Interviewer: What is the target, and where is the site?

Designer: It is a peptidase C39 domain-containing protein from Erythrobacteraceae, possibly just one domain. The site spans a helical face and neighbouring loops and strands. Every structure and outcome here is computed, not measured.

Interviewer: The target sequence is: MSARAAPIAAAALLGIALPALANPPVDLPGGGMLQVKVRSLAEMRFKGITRQSRDLSCGAAAVSTLLEHGYGLDASEGEVISSIFEITPEDQHVSIARQGFSLLELKRYLEARGFAAGGFQLDSVEKLANLRVPVIALINVRGYNHFVVIKRVDGDKVLIADPAFGNSRPTLEVFAGSWDGIILAAARADMQPDPEFMQDPTILARPGDLRSIAVALGATQIALPGEF

The starting nanobody is: QVQLQESGGGLVQAGGSLRLSCAASGSISSIDVMGWYRQAPGKEREFVATIIDSKYASYADSVKGRFTISRDNAKNTVYLQMNSLKPEDTAVYYCAVIRMGRGYGSPGEIYWGQGTQVTVSS

Predicted complex (target, then binder):
């Protein structure tokens, strides 16, 4: 049970954590090499992703994925969780424990890290193709809110970094089935997302602000629940 | 199921120091949040400090630079070192463990201690 391969449930049930695969070490002439290769299969599924520690910590893990892997900043899941408790009114700490993080709490954390952050409601999934920065998306699976990072759109595929399930490339149509059009976008004028995280070496550097994102999306920033 | 036992409260003169301890029984993950909250007479309970995994500490603005939270994961124990105490720090201090939910049948929970009185005289 400790580091062993985990059973894989049939994929119809989103929100259920799948057990991780584990690999035994294999001796090599000169040592070590096969163990690294065998363990890297599970590590490649979560390459560039902060894996969530709890089902309800996915918001913090999504923010950590964005900041650490998207922007090269120090922002482990634990640091994100701790900082959100620091900046969130005490009467909301119980709600975080029971329901997970809200978009507003994630926005406030990103603002504390110097990002301009804002929520957007998109009226079609095709507008995601106009993104030039990675964003956090709120999806709903069988009544459970879940946060993922959208890296970009490539053709008809959405490149997803999911703290629960790893990297995936659903079609726009499949992604739309679990997504109500809500994203949380963040930008800093002094920073650009890593082209390798975006999986797009052709991205041109741009000053990062919410107005440029809003124009590209053809959308206006929305007030998040509880913001006013 | 988690139970919490606070100790270390008492009466101290302004400018003095106290160290609070809180031992947790039961299973606690390193990602579970441990922390301290306080409630002064006639006021709402307020956040003081939290810590995750022995290293990610957060503080209320009113205590930054004066209080230090620490955590021993092996002992399931959280500490609050309170220095440069002021009369406005007078309150009942509550230890808390905040366990984030795991979904299906494992909702998040907060466990509270019984509290320990801290009184800072001028």
């Amino acid at each position: 049970m400790s580091a062993r391969a985990a059973p894989i449930a049939a994929a119809a049930l989103l929100g259920i954590a799948l057990p991780a695969l584990a690999n035994p070490p294999v001796d090599l002439p000169g040592g070590g090499m096969l163990q690294v290769k065998v363990r890297s299969l599970a590590e490649m599924r979560f390459k560039g992703i902060t894996r969530q520690s709890r089902d309800l910590s996915c918001g913090a893990a999504a923010v950590s994925t964005l900041l650490e892997h998207g922007y090269g900043l120090d922002a482990s899941e634990g640091e994100v969780i701790s900082s959100i408790f620091e900046i969130t009114p005490e009467d909301q700490h119980v709600s975080i424990a029971r329901q997970g993080f809200s978009l507003l709490e994630l926005k406030r954390y990103l603002e504390a890290r110097g990002f301009a952050a804002g929520g957007f409601q998109l009226d079609s999934v095709e507008k995601l193709a106009n993104l030039r920065v990675p964003v956090i998306a709120l999806i709903n699976v069988r009544g459970y809110n879940h946060f993922v990072v959208i890296k970009r759109v490539d053709g008809d595929k959405v490149l997803i970094a999911d703290p629960a399930f790893g990297n995936s490339r659903p079609t726009l149509e499949v992604f739309a089935g679990s997504w109500d059009g809500i994203i949380l976008a963040a930008a800093r004028a002094d920073m650009q997302p890593d082209p390798e995280f975006m999986q797009d070496p052709t991205i041109l550097a741009r000053p990062g602000d919410l107005r440029s994102i809003a124009v590209a999306l053809g959308a206006t920033q929305i007030a998040l629940p509880g913001e006013f | 199921q988690v139970q919490l036992q606070e100790s270390g409260g008492g009466l101290v003169q302004a400018g003095g120091s106290l160290r609070l301890s809180c031992a947790a029984s039961g299973s606690i993950s390193s990602i579970d949040v441990m922390g301290w909250y306080r409630q002064a007479p006639g006021k709402e309970r307020e956040f003081v400090a939290t810590i995750i995994d022995s290293k990610y500490a957060s503080y209320a603005d009113s205590v930054k630079g004066r209080f230090t939270i620490s955590r021993d994961n092996a002992k399931n124990t959280v500490y609050l070192q309170m220095n440069s105490l002021k009369p406005e720090d007078t309150a009942v201090y509550y230890c808390a463990v905040i366990r984030m939910g795991r979904g299906y049948g494992s909702p998040g929970e907060i466990y509270w201690g019984q509290g320990t009185q801290v009184t800072v005289s001028s």

Numbering is sequential along each chain, not by antibody convention. The first variant has serine in place of Gly101, histidine in place of Tyr104 and proline in place of Gly108, all in the binder's CDR3 loop. Does that weaken binding?

Designer: Gly101 makes backbone hydrogen bonds with the target's Leu56 and Ala97, Tyr104 rests on its Tyr144, and Gly108 grazes its Ala97 and Arg98. Yes, predicted binding falls sharply. No reliable pose emerges, so the starting design remains the baseline, our best so far.

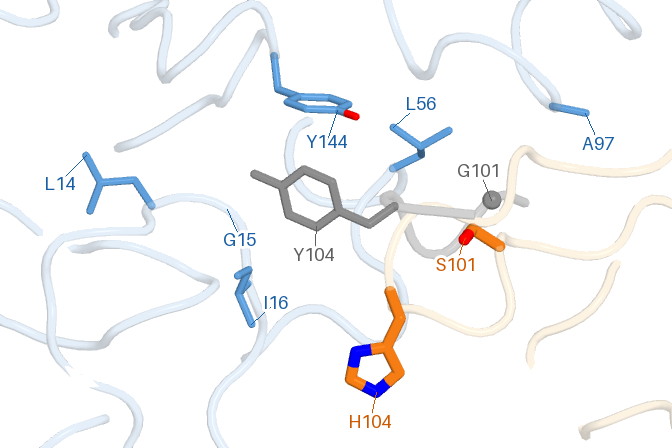
Serine in place of Gly101 and histidine in place of Tyr104, overlaid near target Leu56, Ala97 and Tyr144, with old side chains gray, new ones orange and the target blue. In every panel, a dashed line is a polar contact in that particular model; the description keeps to bonds found in a majority of the models.

Interviewer: Rate leucine in place of Met100, with proline in place of Gly101.

Designer: Met100 lies against the target's Arg54, Leu56, Ile96 and Phe101, beside Gly101's backbone bonds. Positive for predicted affinity, and this becomes the baseline. Leu100 reaches the target's Ile81, Phe85 and Ala97, while Pro101 bonds to its Ser57 backbone and packs along Arg98 to Gly100. The binder's Gly108 gains a backbone bond to target Arg98. Better hydrophobic fit and a stiffer loop may both contribute.

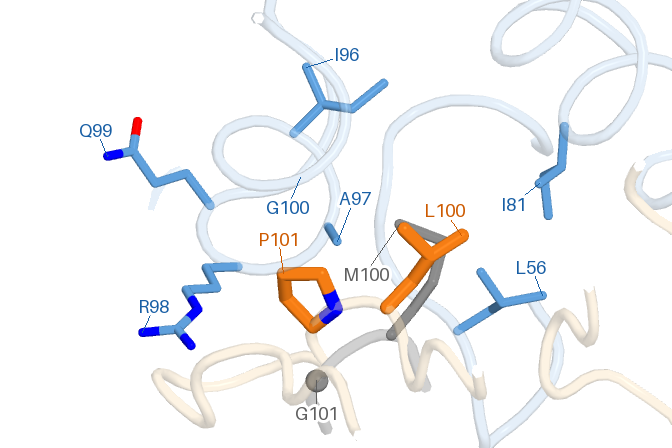
Leucine in place of Met100 and proline in place of Gly101, near target Leu56, Ile81 and Ala97.

Interviewer: Does proline in place of Arg99, with phenylalanine in place of Tyr104, weaken or strengthen the grip?

Designer: Arg99 skims the target's Ala97, and Tyr104 now leans on its Phe165. The modelled grip weakens greatly, leaving the pose uncertain. Proline may distort the loop, though the lost hydroxyl could also matter.

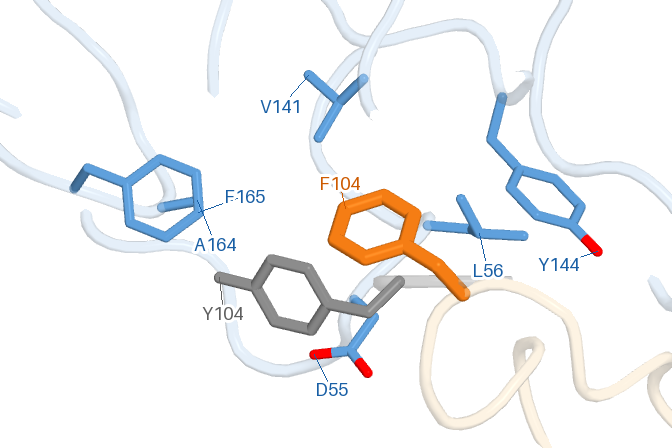
Phenylalanine in place of Tyr104, near target Tyr144 and Phe165.

Interviewer: Take asparagine in place of Tyr56, leucine in place of Pro101 and glycine in place of Arg102. Is binding weaker?

Designer: Tyr56, in CDR2, hydrogen-bonds to the target's Ser76 and Ser82 and covers its Gly78 and Glu79. Pro101 holds target Ser57, and Arg102 meets target Asp55. Yes, much weaker in the prediction, with no dependable placement. Disturbing both loops at once may be too much.

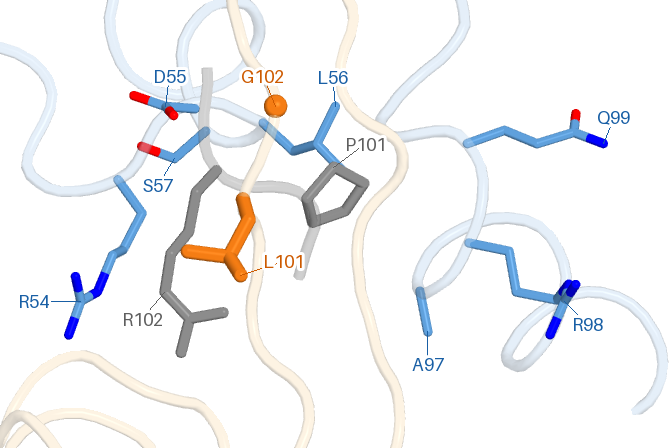
Leucine in place of Pro101 and glycine in place of Arg102, near target Asp55, Ser57 and Arg98.

Interviewer: How would you rate arginine in place of both Tyr56 and Tyr59, plus isoleucine in place of Arg102?

Designer: Tyr56 and Arg102 have those same partners, and Tyr59 brushes the target's Glu86. Strongly negative, most likely, and no convincing complex forms. Losing Tyr56's ring could matter again, but Arg102 also changes both times.

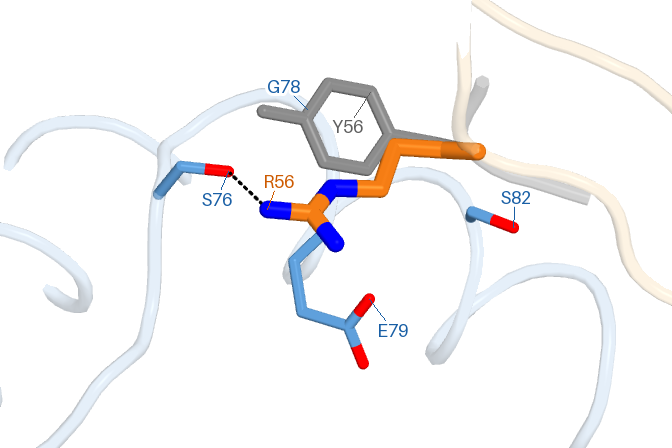
Arginine in place of Tyr56, near target Ser76, Gly78 and Glu79.

Interviewer: What happens to the grip with arginine in place of Ala57, phenylalanine in place of Leu100 and valine in place of Ile110?

Designer: Ala57 grazes the target's Ser82, Leu100 sits in the hydrophobic patch around its Ile81 and Phe85, and Ile110 touches its Val94. The predicted grip weakens. Those contacts persist, but the binder's Tyr37, Ile52 and Tyr56 lose contacts with target Glu90, Gly78 and Ser82 respectively. The larger ring may nudge the binder aside.

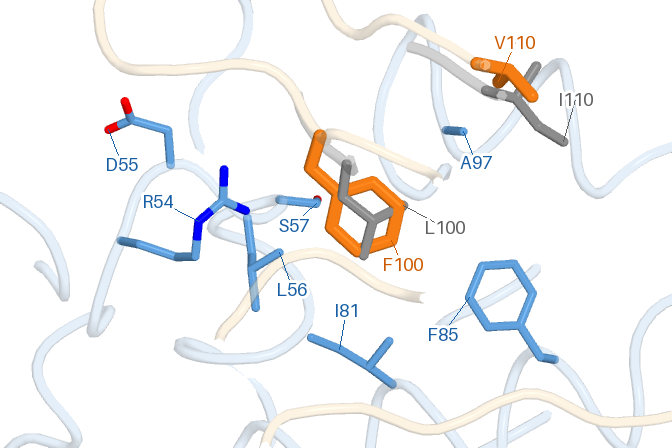
Phenylalanine in place of Leu100 and valine in place of Ile110, with target Leu56, Ile81 and Phe85.

Interviewer: Does binding suffer with phenylalanine in place of Tyr59, valine in place of Tyr104 and asparagine in place of Gly108?

Designer: Their target partners are Glu86, lightly, then Phe165 and the Arg98 backbone. Yes, predicted binding drops steeply and the pose is unresolved. This variant cannot separate the three effects.

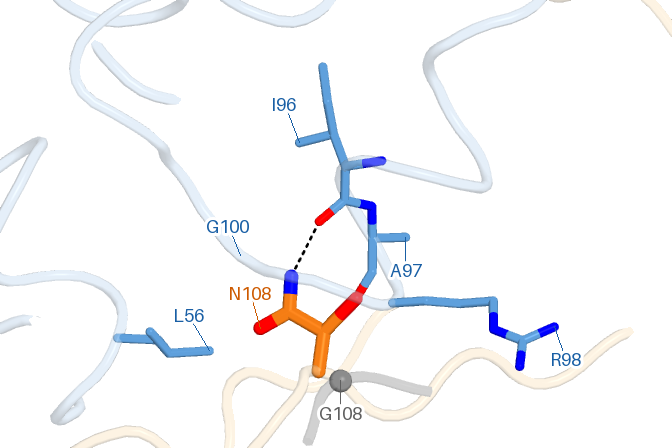
Asparagine in place of Gly108, near target Ala97 and Arg98.

Interviewer: Rate leucine in place of Gly108 alone.

Designer: That glycine lies backbone to backbone with the target's Arg98. Very negative for computed affinity, with no trustworthy pose. Perhaps a side chain has no room, or the loop needs a bend that only glycine makes easily.

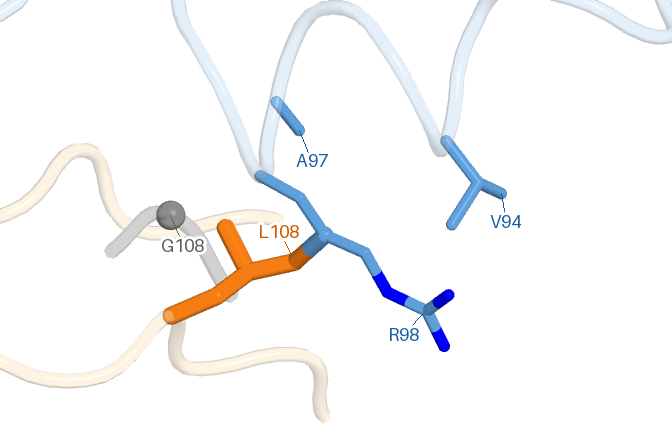
Leucine in place of Gly108, near target Val94, Ala97 and Arg98.

Interviewer: Is the grip weaker or stronger with glutamate in place of Ile98 and tyrosine in place of Gly103?

Designer: Ile98 nestles against the target's Phe85 and Ala97, while Gly103 skims its Ser57. Far weaker, by prediction, and the binder finds no clear position. Burying a charge against nonpolar residues is a plausible cause, though tyrosine may contribute.

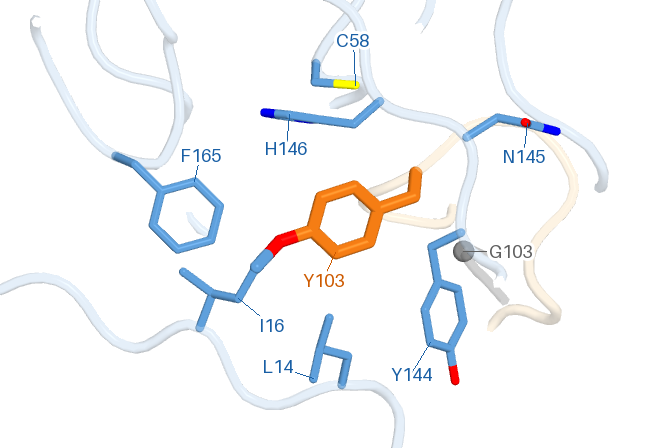
Tyrosine in place of Gly103, near target Tyr144, His146 and Phe165.

Interviewer: Consider threonine in place of Ile31, isoleucine in place of Thr50 and tyrosine in place of Leu100. Does binding weaken?

Designer: Ile31, in CDR1, touches the target's Leu56, Thr50 grazes its Ser82 and Phe85, and Leu100 occupies the hydrophobic patch. Yes, predicted binding weakens. Ile50 packs more closely, but Thr31 leaves target Leu56, and Tyr100 meets only target Arg54 and Leu56. Its bulky, polar-tipped ring may fit the patch poorly.

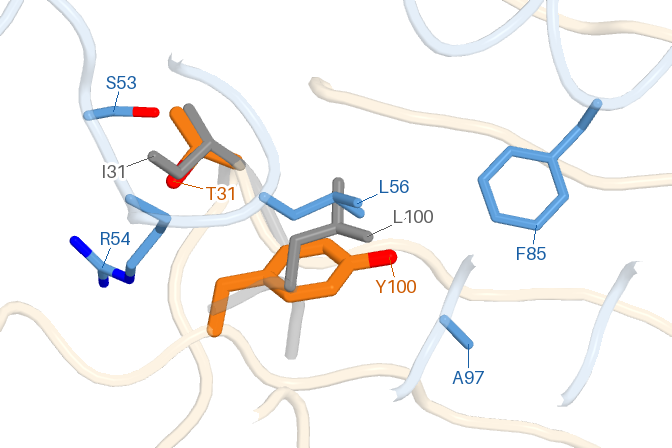
Tyrosine in place of Leu100 and threonine in place of Ile31, with the old binder overlaid, near target Arg54, Leu56 and Phe85.

Interviewer: And your rating for aspartate in place of Leu100?

Designer: Leucine contacts the target's Leu56, Ile81, Phe85, Ala97 and Phe101. Heavily negative, most likely, with no credible pose. Aspartate would probably shed water there without finding a compensating partner.

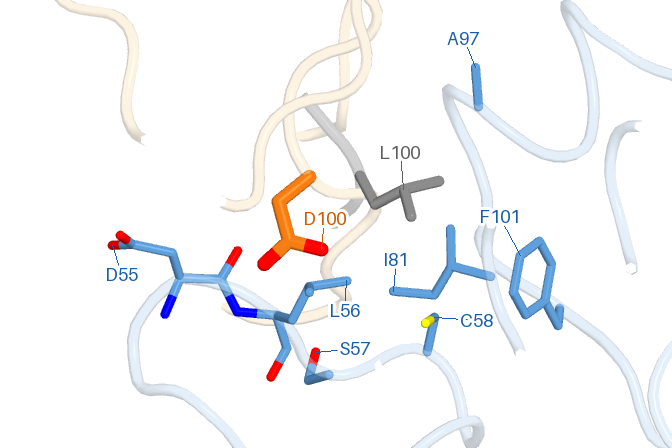
Aspartate in place of Leu100, overlaid near target Leu56, Ile81 and Phe101.

Interviewer: Does lysine in place of Gly108 loosen or tighten the grip?

Designer: The baseline still has that backbone bond to target Arg98. The modelled grip loosens drastically, and placement becomes unreliable. Since leucine fares similarly, losing glycine probably matters more than adding charge.

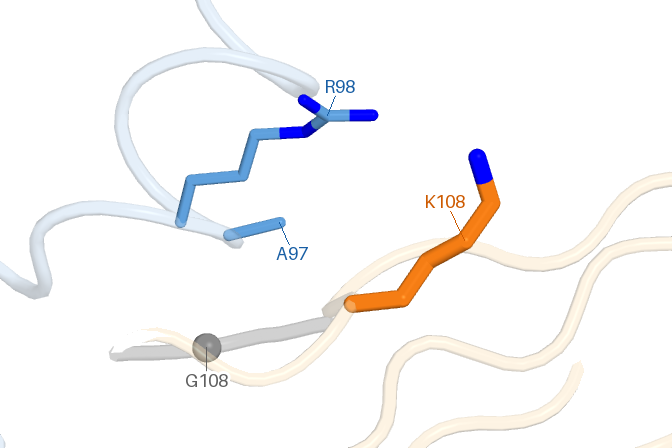
Lysine in place of Gly108, overlaid near target Ala97 and Arg98.

Interviewer: Does glycine in place of Ser58 weaken binding?

Designer: Ser58, in CDR2, hydrogen-bonds to the target's Ser82 and touches its Glu86. No, predicted binding strengthens, giving a new baseline. The binder's Ala57 and Gly58 now bond to target Ser82 through their backbones, as Tyr59 does to target Glu86. Removing the side chain seemingly lets this stretch settle against the helix.

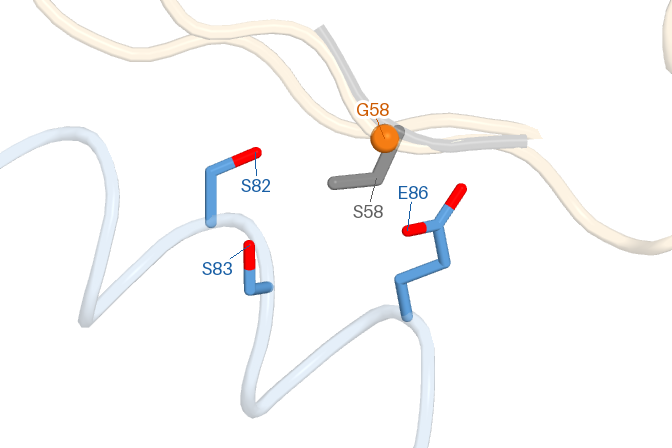
Glycine in place of Ser58, near target Ser82 and Glu86.

Interviewer: Rate asparagine in place of Ile52, phenylalanine in place of Tyr59 and methionine in place of Gly103.

Designer: Ile52 rests on the target's Gly78 and Ile81, Tyr59 has that backbone bond, and Gly103 brushes target Asp55. Positive, most likely, and all three enter the baseline. Asn52 hydrogen-bonds to target Gly78's backbone, and Phe59 retains its bond. Met103 bonds to the target's Asp55 backbone and reaches its Val141, His146 and Phe165. The binder's Asp53 gains a salt bridge to target Arg54, though the backbone bonds to target Ser82 disappear. Methionine's added packing may help, but its share is unknown.

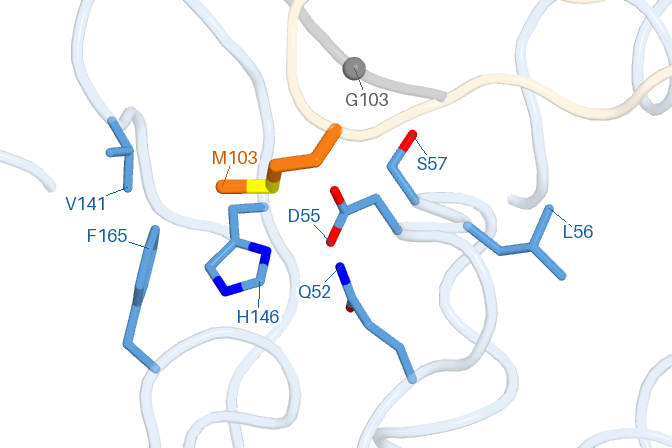
Methionine in place of Gly103, near target Asp55, Val141, His146 and Phe165.

Interviewer: Which way does the grip go with asparagine in place of Asp32, arginine in place of Asn52 and proline in place of Leu100?

Designer: Asp32 forms a salt bridge with the target's Arg54, Asn52 holds its Gly78, and Leu100 contacts its Ile81 and Phe85. The predicted grip weakens severely, without a settled pose. Lost charge pairing, crowding or a kinked loop could each be responsible.

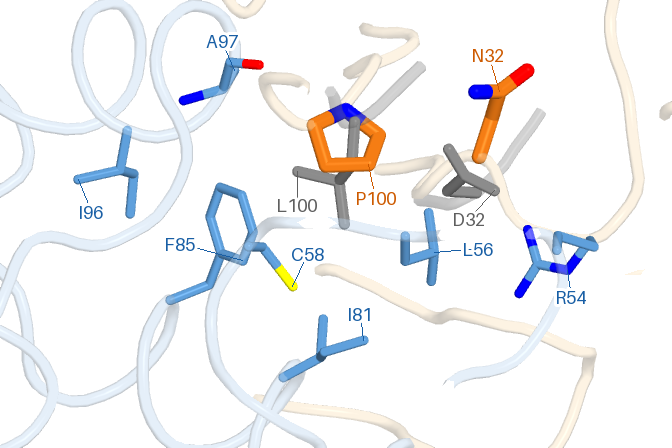
Proline in place of Leu100 and asparagine in place of Asp32, overlaid near target Arg54, Ile81 and Phe85.

Interviewer: Which design is best overall?

Designer: The standing baseline, carrying Asn52, Gly58, Phe59, Leu100, Pro101 and Met103. Its modelled interface is confident, and it is predicted to bind far better than the starting design.

Its sequence is: QVQLQESGGGLVQAGGSLRLSCAASGSISSIDVMGWYRQAPGKEREFVATINDSKYAGFADSVKGRFTISRDNAKNTVYLQMNSLKPEDTAVYYCAVIRLPRMYGSPGEIYWGQGTQVTVSS

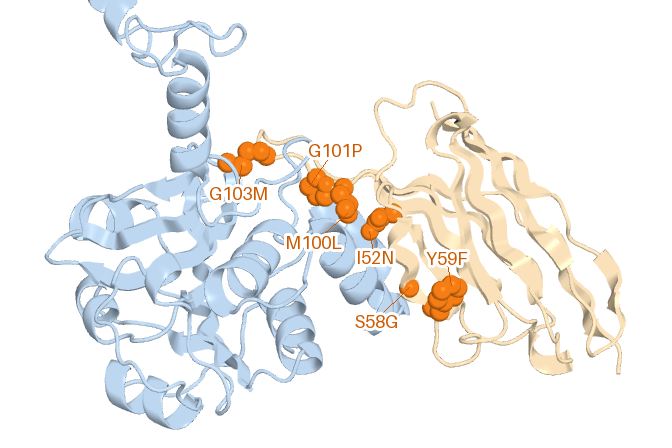
The final complex, with the target pale blue, the binder pale orange and substituted side chains as orange spheres.

Interviewer: What does this target want from a binder?

Designer: The predictions favor aliphatic side chains at binder positions 98 and 100, against target Phe85, and glycine at 58 and 108, where the backbone approaches the target. Pro101, Met103 and Asn52 are favored too, though only in combinations.

The preferred model also keeps the binder's Tyr56 by target Ser76, Asp32 and Asp53 opposite target Arg54, and framework Arg45 and Lys64 opposite target Glu90 and Glu86. Avoid a side chain at 108 or aspartate at 100. Less certainly, avoid aromatic rings at 100, a charge at 98 and replacing Tyr56 or Tyr104.